# Side-chain substitutions in a minibinder against a Capnocytophaga DUF4251 protein

An arginine, set between two leucines on an exposed strand, marks the binding site on this DUF4251 domain-containing protein from Capnocytophaga. The site spans several strands and their adjoining loops, and the starting design, a helical minibinder of 63 residues, lay across it.

Target sequence: MKKNILKLFLLLTFTAIISQKIHSQEIDVVNRSGSLIVLPTFNNIMLAFTDENFVYNIMSKYNYSQKEGFLVARSDDYYAIKTSSNKLLFRCLPIDKVFFALALKDYQRYVSPSPEEYEGEDGVTYVFERKTNGMILSITLIINKLGGDIFVTINKDI

Starting binder sequence: MDEDEREEEFRRALFDFVARARREAAGLPPDEARIYIRFAAVEFGFAYGDSPAELRYMLRHLQ

Predicted complex (target, then binder):
């Protein structure tokens, strides 16, 4: 599939998901100890897939830098982002409970009110999935005592 | 490549990755080693997994 066609499908998919809500072109951030940290909001997920300047903006405006394949916040190496054309990872180590509470609320609102939940010895995993516009959006939220990951994929529904 | 062959390749790569991750986590307390391996497995899934099913398979088999 040509890159322009894929981007159009992604834009249509996210527009369909948030069609009755106002969405922002601004990246949602929070101040943590003097650093601006990119939040894992649904709006930021949309921007990561649809805004070609997303990576440039977080590096130039919020001082994220590249480290071992991740974009990391300069003053807190504990907030990291990894991105590709159809995948996105937020990592938070050590745990920031507010960071994940905001994510859970957003994903229940925009993706699925009833995610699959898997409790284990070391923590909990939530899986949010939504099929729309011929695409499958999946968000896996993994929370443990040391930190957590939010892994996002978007693929064609074949 | 059909879906069964792709699943088999993923499973083989995952097995090799888990063996490596366990060696790297050697010497950590057991609960920290499991968490380390889980974070490393998510990175593996980012590199090699293309679907929610592949990630769920990985997470279930590392528990």
């Amino acid at each position: 599939m040509k890159k322009n066609i894929l981007k159009l499908f992604l834009l249509l998919t996210f527009t369909a998901i948030i069609s009755q809500k106002i969405h922002s072109q601004e990246i949602d951030v929070v101040n943590r100890s003097g650093s601006l940290i990119v939040l894992p909001t649904f709006n930021n997920i949309m921007l990561a897939f649809t805004d070609e300047n997303f990576v440039y903006n977080i590096m130039s405006k919020y001082n994220y830098s590249q480290k071992e394949g991740f974009l990391v916040a300069r003053s807190d190496d504990y907030y990291a982002i990894k991105t590709s054309s159809n995948k996105l990872l937020f990592r938070c180590l050590p745990i920031d409970k507010v960071f994940f509470a905001l994510a859970l609320k957003d994903y229940q609102r925009y993706v699925s009110p009833s995610p699959e939940e898997y409790e284990g010895e070391d923590g909990v995993t939530y899986v949010f999935e939504r099929k729309t516009n011929g695409m499958i959006l999946s968000i896996t939220l993994i929370i443990n005592k040391l930190g957590g990951d939010i892994f996002v994929t978007i693929n064609k529904d074949i | 490549m059909d879906e069964d062959e792709r699943e088999e390749e993923f499973r083989r790569a995952l097995f090799d990755f888990v063996a490596r991750a366990r060696r790297e986590a050697a010497g950590l307390p057991p609960d920290e080693a499991r968490i380390y391996i889980r974070f490393a497995a998510v990175e593996f899934g980012f590199a090699y997994g293309d679907s929610p099913a592949e990630l769920r398979y990985m997470l279930r088999h590392l528990q």

All structures and outcomes were computed, not measured, with each change in binding taken from a prediction model's rating of the interface. Each candidate was compared with the parent, the best design up to that point. Residues numbered up to 63 belong to the binder, and all higher numbers cited belong to the target.

## The arginine strand and its surroundings

The first candidate, D31S+F39I, ranked lower than the starting design. Both positions lie on the binder's second helix. Asp31 had formed a salt bridge with the target's Lys145, while Phe39 lay against Arg91, Leu93, Asn144 and the stretch from Gly147 to Asp149. The candidate could not be placed on the target with confidence, so its contacts were unknown, and it was dropped.

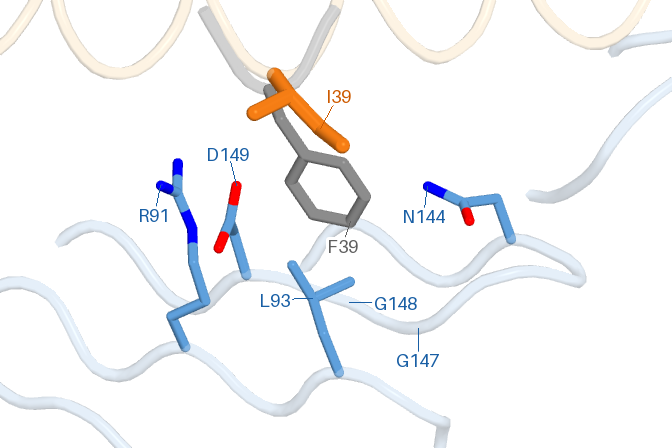
The F39I substitution near the target's Arg91, Leu93 and Asp149, with the old side chain in gray, the new one in orange and target residues in blue. The close-ups each come from a single predicted structure, whose polar contacts are dashed; a bond that most other predictions lack is treated as absent in the text.

F39I alone was also a poorer predicted binder, again without a reliable pose, so no change at Asp31 was needed to produce a loss. A flat ring can cover a glycine-rich surface that the shorter, branched isoleucine may not reach, and the starting arrangement seemed to depend on that coverage. The parent was kept.

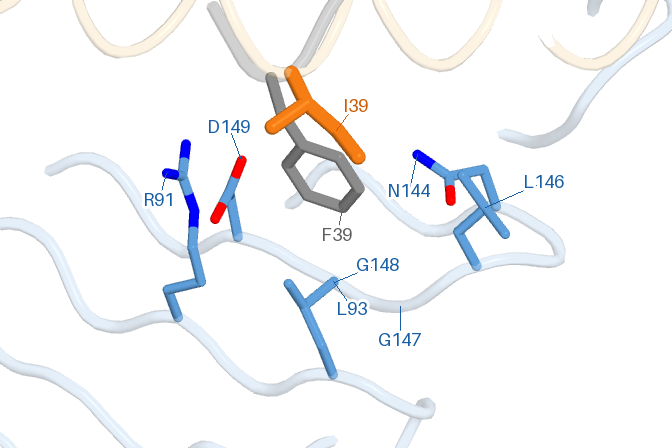
F39I beside the target's Arg91, Leu93 and the segment from Leu146 to Asp149.

E43D+L59V gave a predicted gain and became the parent. On the second helix, the shorter Asp43 preserved the salt bridge to the target's Arg91 but gave up the glutamate's packing against that residue and Phe70. On the third helix, Val59 met Thr125 and Thr140, whereas the leucine had touched Ile142. The binder's Pro52 also moved from Ser138 to Ile136, and Gln63 gained a hydrogen bond to Thr125. These changes suggested that the third helix had reseated, although neither substitution could be credited separately.

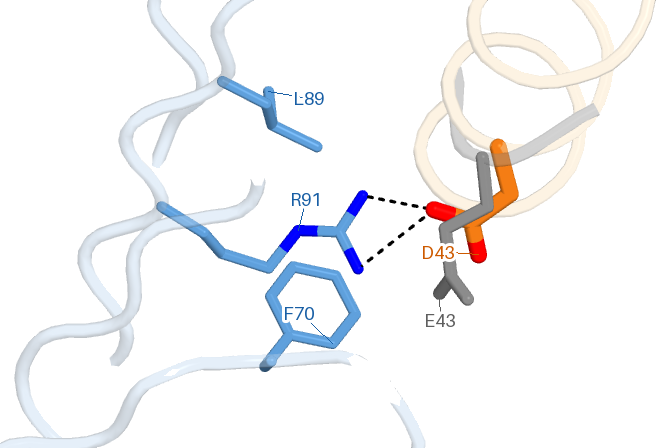
E43D with the target's Phe70, Leu89 and Arg91.

F46G+D50S was expected to reduce affinity sharply, and no dependable complex was obtained. The binder's Phe46 had nestled among the target's Lys82, Thr83, Ser84, Lys87, Leu88, Leu89 and Phe151, whereas Asp50, in the following loop, only grazed Lys87 and Asn155. Glycine would empty this pocket and could also loosen the helix. That was the likelier cause, though the pair was not separated, and both substitutions were discarded.

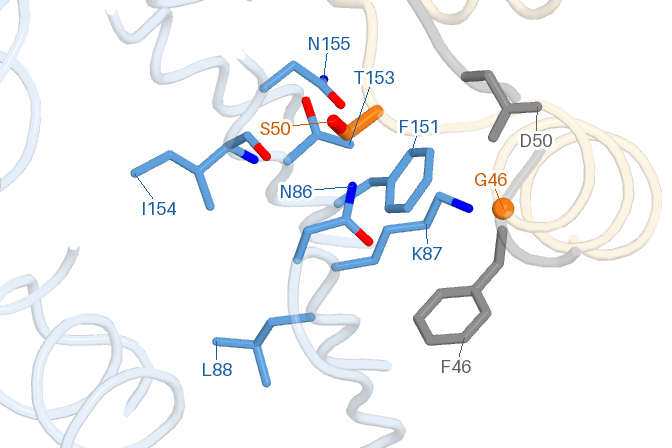
F46G+D50S laid onto the parent's pose, near the target's Lys87, Leu88, Phe151 and Asn155.

F39N+D43E likewise ranked far lower, with its placement uncertain. It exchanged the ring lying against the target's Arg91 and Leu93 for a small polar amide, and lengthened the acid paired with Arg91. Glutamate had made that salt bridge in the starting design, so the loss of nonpolar surface at position 39 was the more plausible explanation, but an unproven one. The parent was unchanged.

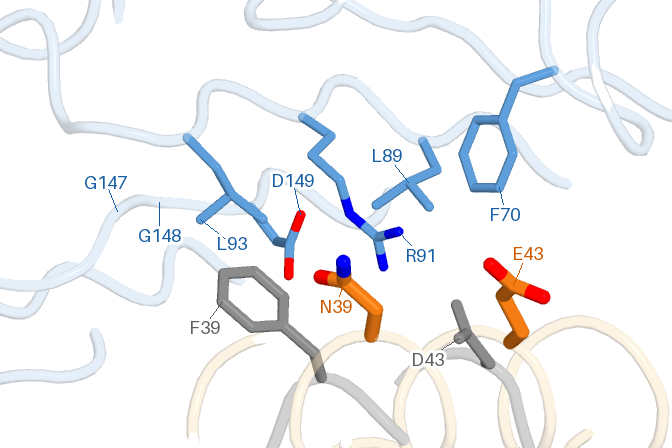
F39N+D43E among the target's Phe70, Leu89, Arg91, Leu93 and Asp149.

## The middle of the sheet

R38M caused a large predicted loss and was rejected. In this parent, Arg38 on the binder's second helix formed a salt bridge with Asp122 in a target loop. Methionine retains much of arginine's length but has no charge to offer an acid. Loss of the pairing may have mattered, although the candidate had no trustworthy pose to inspect.

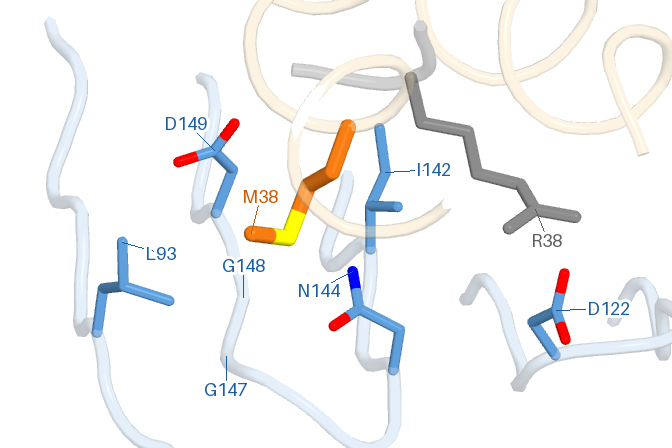
R38M laid onto the parent's pose, with the target's Asp122, Ile142, Asn144 and Asp149.

L55V, on the third helix, was inferior by the score. Leu55 had rested on the target's Phe151 and Thr153, while valine only brushed Ser138, Thr140 and Thr153. A new contact between the binder's Val59 and the target's Val127 did not compensate. Valine was probably too short to reach the aromatic ring, and leucine stayed.

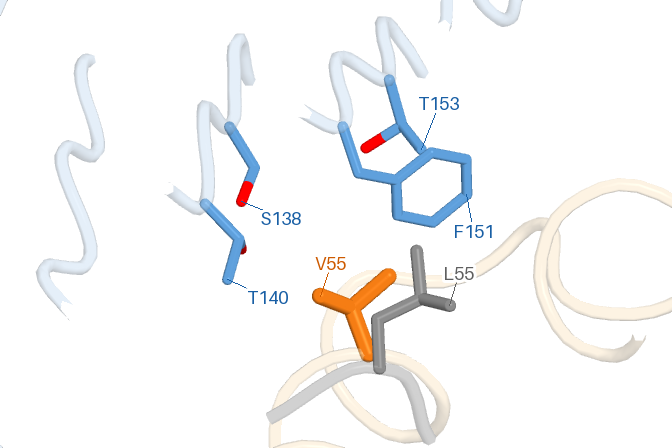
L55V over the target's Ser138, Thr140, Phe151 and Thr153.

The charge reversal R38E ranked lower and was not kept, though the loss was smaller than with methionine. The salt bridge to the target's Asp122 disappeared, but Glu38 lay against Ile142 and hydrogen-bonded to Asn144. A polar tip therefore seemed to recover part of what arginine supplied, even with the opposite charge.

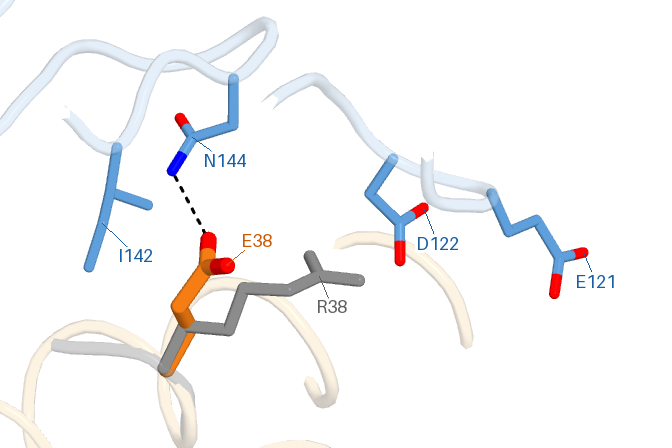
R38E with the target's Glu121, Asp122, Ile142 and Asn144.

## The turn around Leu146

I35D was expected to enhance affinity greatly and became the parent. Ile35, on the second helix, had made only packing contacts with the target's Asn144, Lys145 and Leu146. Aspartate stayed against Asn144 and Leu146 and added hydrogen bonds to the backbone of Leu146 and Gly147. Tight turns often expose backbone NH groups that a short carboxylate can cap, which probably explained the gain. Elsewhere, the binder's Glu32, Arg38 and Gln63 picked up contacts with Leu146, Asn144 and Tyr118, respectively.

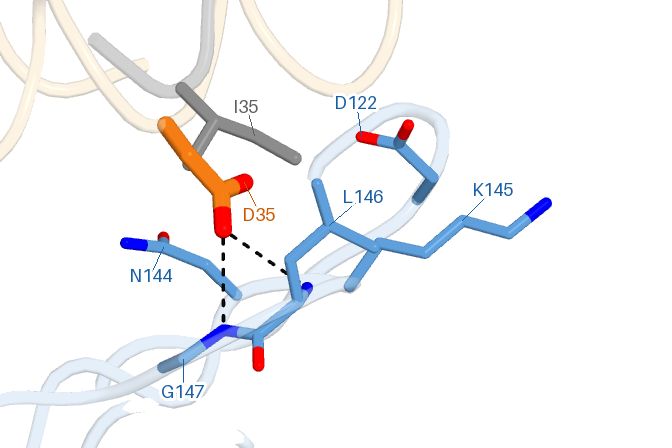
I35D at the target's Asn144, Lys145, Leu146 and Gly147.

D31A left predicted binding essentially unchanged. In this parent Asp31 touched the target's Lys145 without a salt bridge, and alanine kept that contact. The binder's Arg34 shifted from packing against Asp122 to pairing with Glu121. The carboxylate at position 31 appeared to contribute little, and the parent was retained.

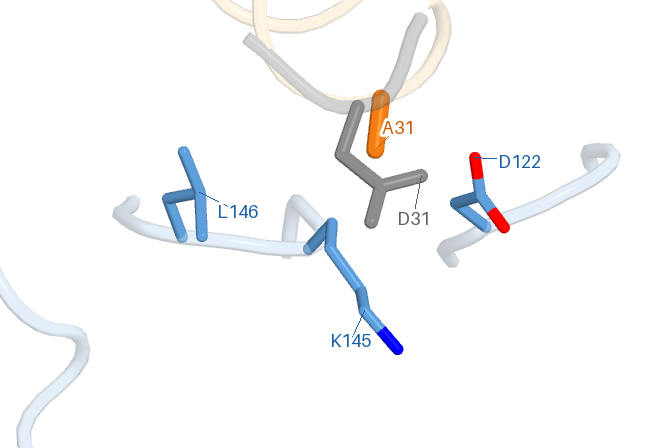
D31A near the target's Asp122, Lys145 and Leu146.

## Between Arg91 and Asp149

F39I, made in the current parent, ranked higher and was carried forward. Isoleucine touched only the target's Arg91, relinquishing the ring's contacts with Leu93 and Gly147 to Asp149, and the binder's Asp35 lost its hydrogen bond to Leu146. Arg38, however, now lay against Gly148 and formed a salt bridge with Asp149, despite coming close to the like-charged Arg91. The smaller side chain may have made room for it.

The same substitution had been a predicted loss in the starting design. The parent had since acquired E43D, L59V and I35D, and one reading was that the hold of Asp35 on the turn had made the ring dispensable.

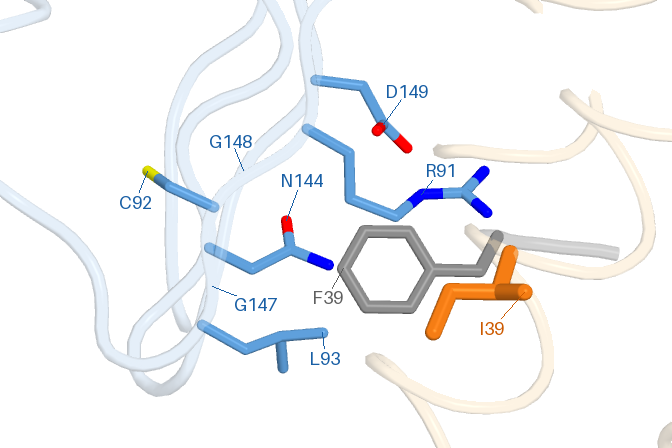
F39I with the target's Arg91, Leu93, Gly148 and Asp149.

R38L was a much poorer predicted binder and yielded no reliable pose. Arg38 had been lying along the target's Ile142 and Gly148 while pairing with Asp149. Leucine would remove the repulsion from Arg91, but also the salt bridge. As with methionine, a nonpolar side chain seemed ill-suited to these polar surroundings, and arginine was kept.

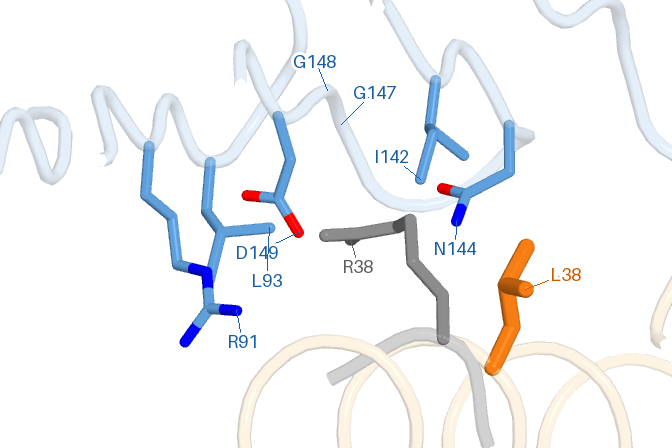
R38L among the target's Arg91, Ile142, Gly148 and Asp149.

## The pocket beside Leu89 and Phe151

F46W was inferior by the score and was set aside. Tryptophan touched the same target residues as phenylalanine, including Leu89 and Phe151, and kept the backbone hydrogen bond to Lys87. A few contacts were even added elsewhere, such as the binder's Arg56 with Glu116. The contacts did not explain the loss, though the larger ring may have fitted less comfortably.

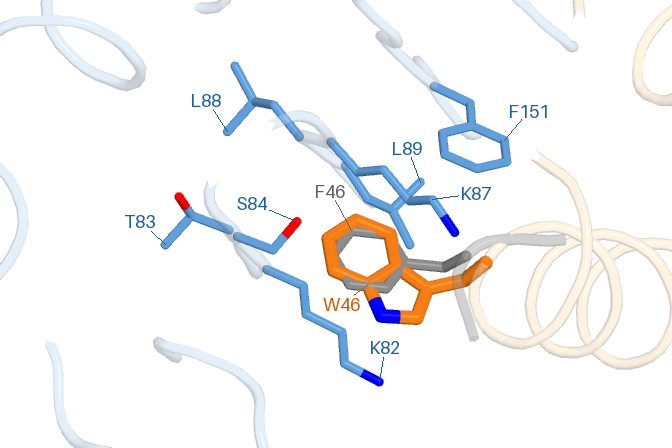
F46W with the target's Lys82 to Ser84, Lys87 to Leu89, and Phe151.

F46L produced a large predicted loss, could not be positioned confidently and was also dropped. Leucine is hydrophobic but lacks the broad, flat face of a ring. Together with the tryptophan and glycine results, this suggested that the pocket preferred an aromatic side chain of phenylalanine's size.

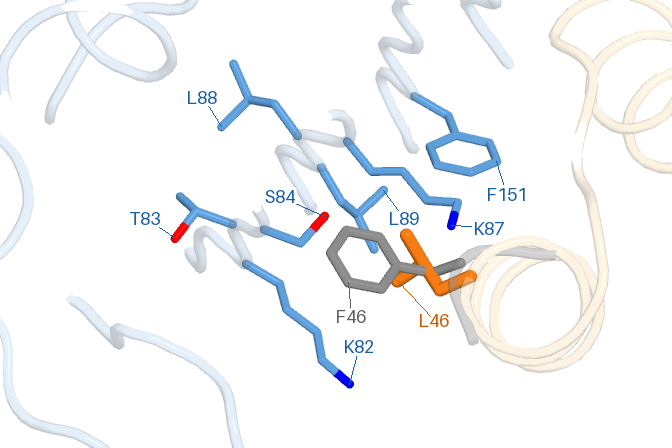
F46L laid onto the parent's pose, among the target's Lys82, Lys87, Leu89 and Phe151.

A26S+G49A was superior by the score and became the parent. Position 26, on the binder's first helix, had no persistent target contact with either side chain. Ala49, in the loop after the second helix, made the same backbone hydrogen bond to the target's Lys87 as glycine had. Alanine may have stiffened the loop, but the contacts offered no explanation and neither substitution was tested alone.

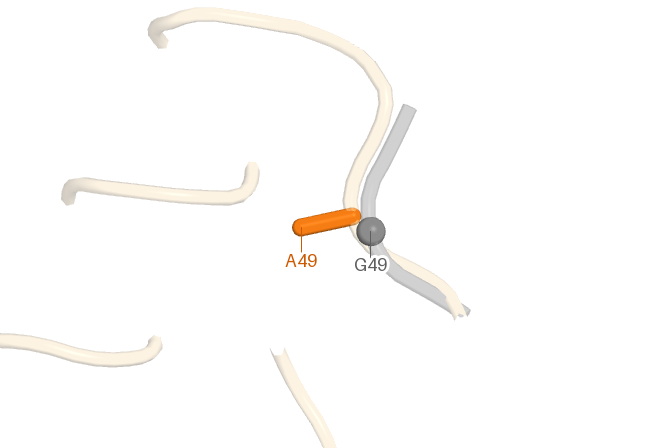
G49A in the binder, with no target residue close enough to be drawn.

## The sheet face and the Lys145 edge

R38M+L55V ranked far lower and was rejected. Met38 retained contact with the target's Ile142 but lost Gly147, Gly148 and the salt bridge to Asp149. Val55 again failed to reach Phe151. The binder's Asp35 also lost its hydrogen bond to Gly147, and Glu32 and Leu62 parted from Leu146 and Ile142, respectively, so the disruption extended beyond the substituted positions. Each substitution had been a predicted loss alone in an earlier parent, and both may have contributed here.

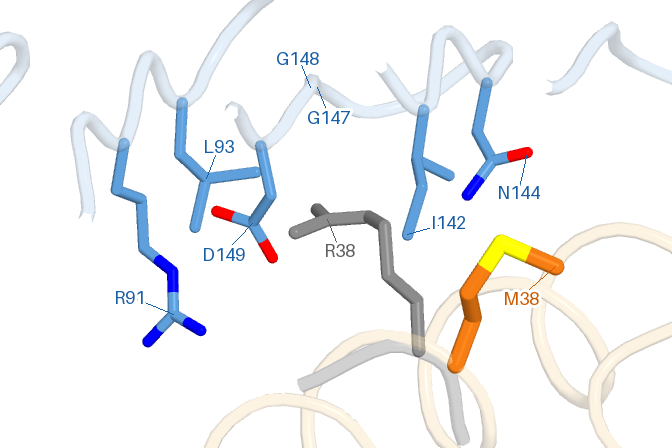
R38M with the target's Arg91, Ile142, Gly147, Gly148 and Asp149.

D31A, repeated in this parent, ranked about level with it and was not adopted. Asp31 now formed a salt bridge with the target's Lys145 but also sat near the like-charged Asp122. Alanine removed both interactions while still touching Lys145 and Leu146. The attraction and repulsion may have cancelled, or both may have been weak at this edge of the interface.

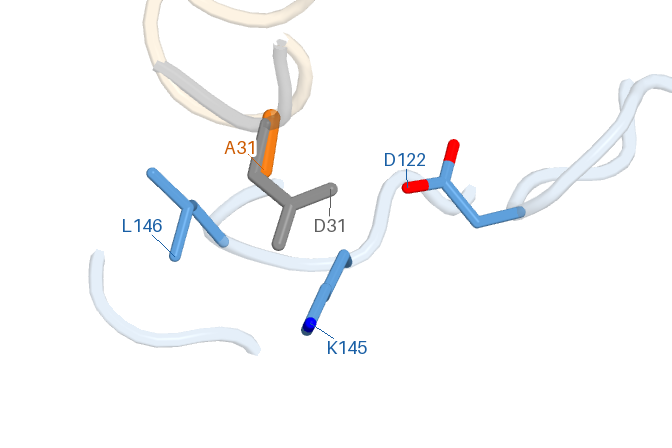
D31A beside the target's Asp122, Lys145 and Leu146.

## What the predictions favor at this site

The best design carried A26S+I35D+F39I+E43D+G49A+L59V. It ranked far higher than the starting design, and its interface was predicted with confidence.

Final binder sequence: MDEDEREEEFRRALFDFVARARREASGLPPDEARDYIRIAAVDFGFAYADSPAELRYMVRHLQ

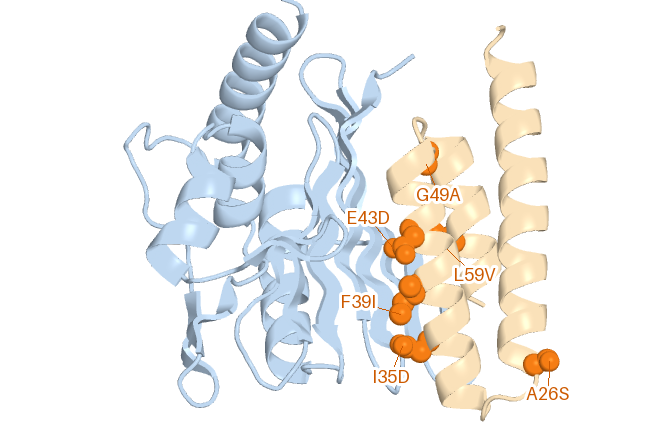
The final complex, with the target in pale blue, the binder in pale orange and side chains that differ from the start as orange spheres.

The predictions favored a binder whose second helix holds the target at three main points. These were an aspartate at position 35 to bond with the backbone at Gly147, an arginine at 38 to pair with Asp149, and a phenylalanine at 46 to fill the pocket by Leu89 and Phe151. On the third helix, position 55 needed leucine's reach to Phe151.

The target's Arg91 was met by an acid at binder position 43 and a hydrophobic residue at 39, where isoleucine was preferred only after other substitutions were in place. Asp43 and Val59 were supported only as a pair, as were Ser26 and Ala49, while position 31 accepted aspartate and alanine about equally. The changes to avoid were replacing Arg38, above all with a nonpolar residue, shortening Leu55 to valine, and enlarging or removing the ring at position 46.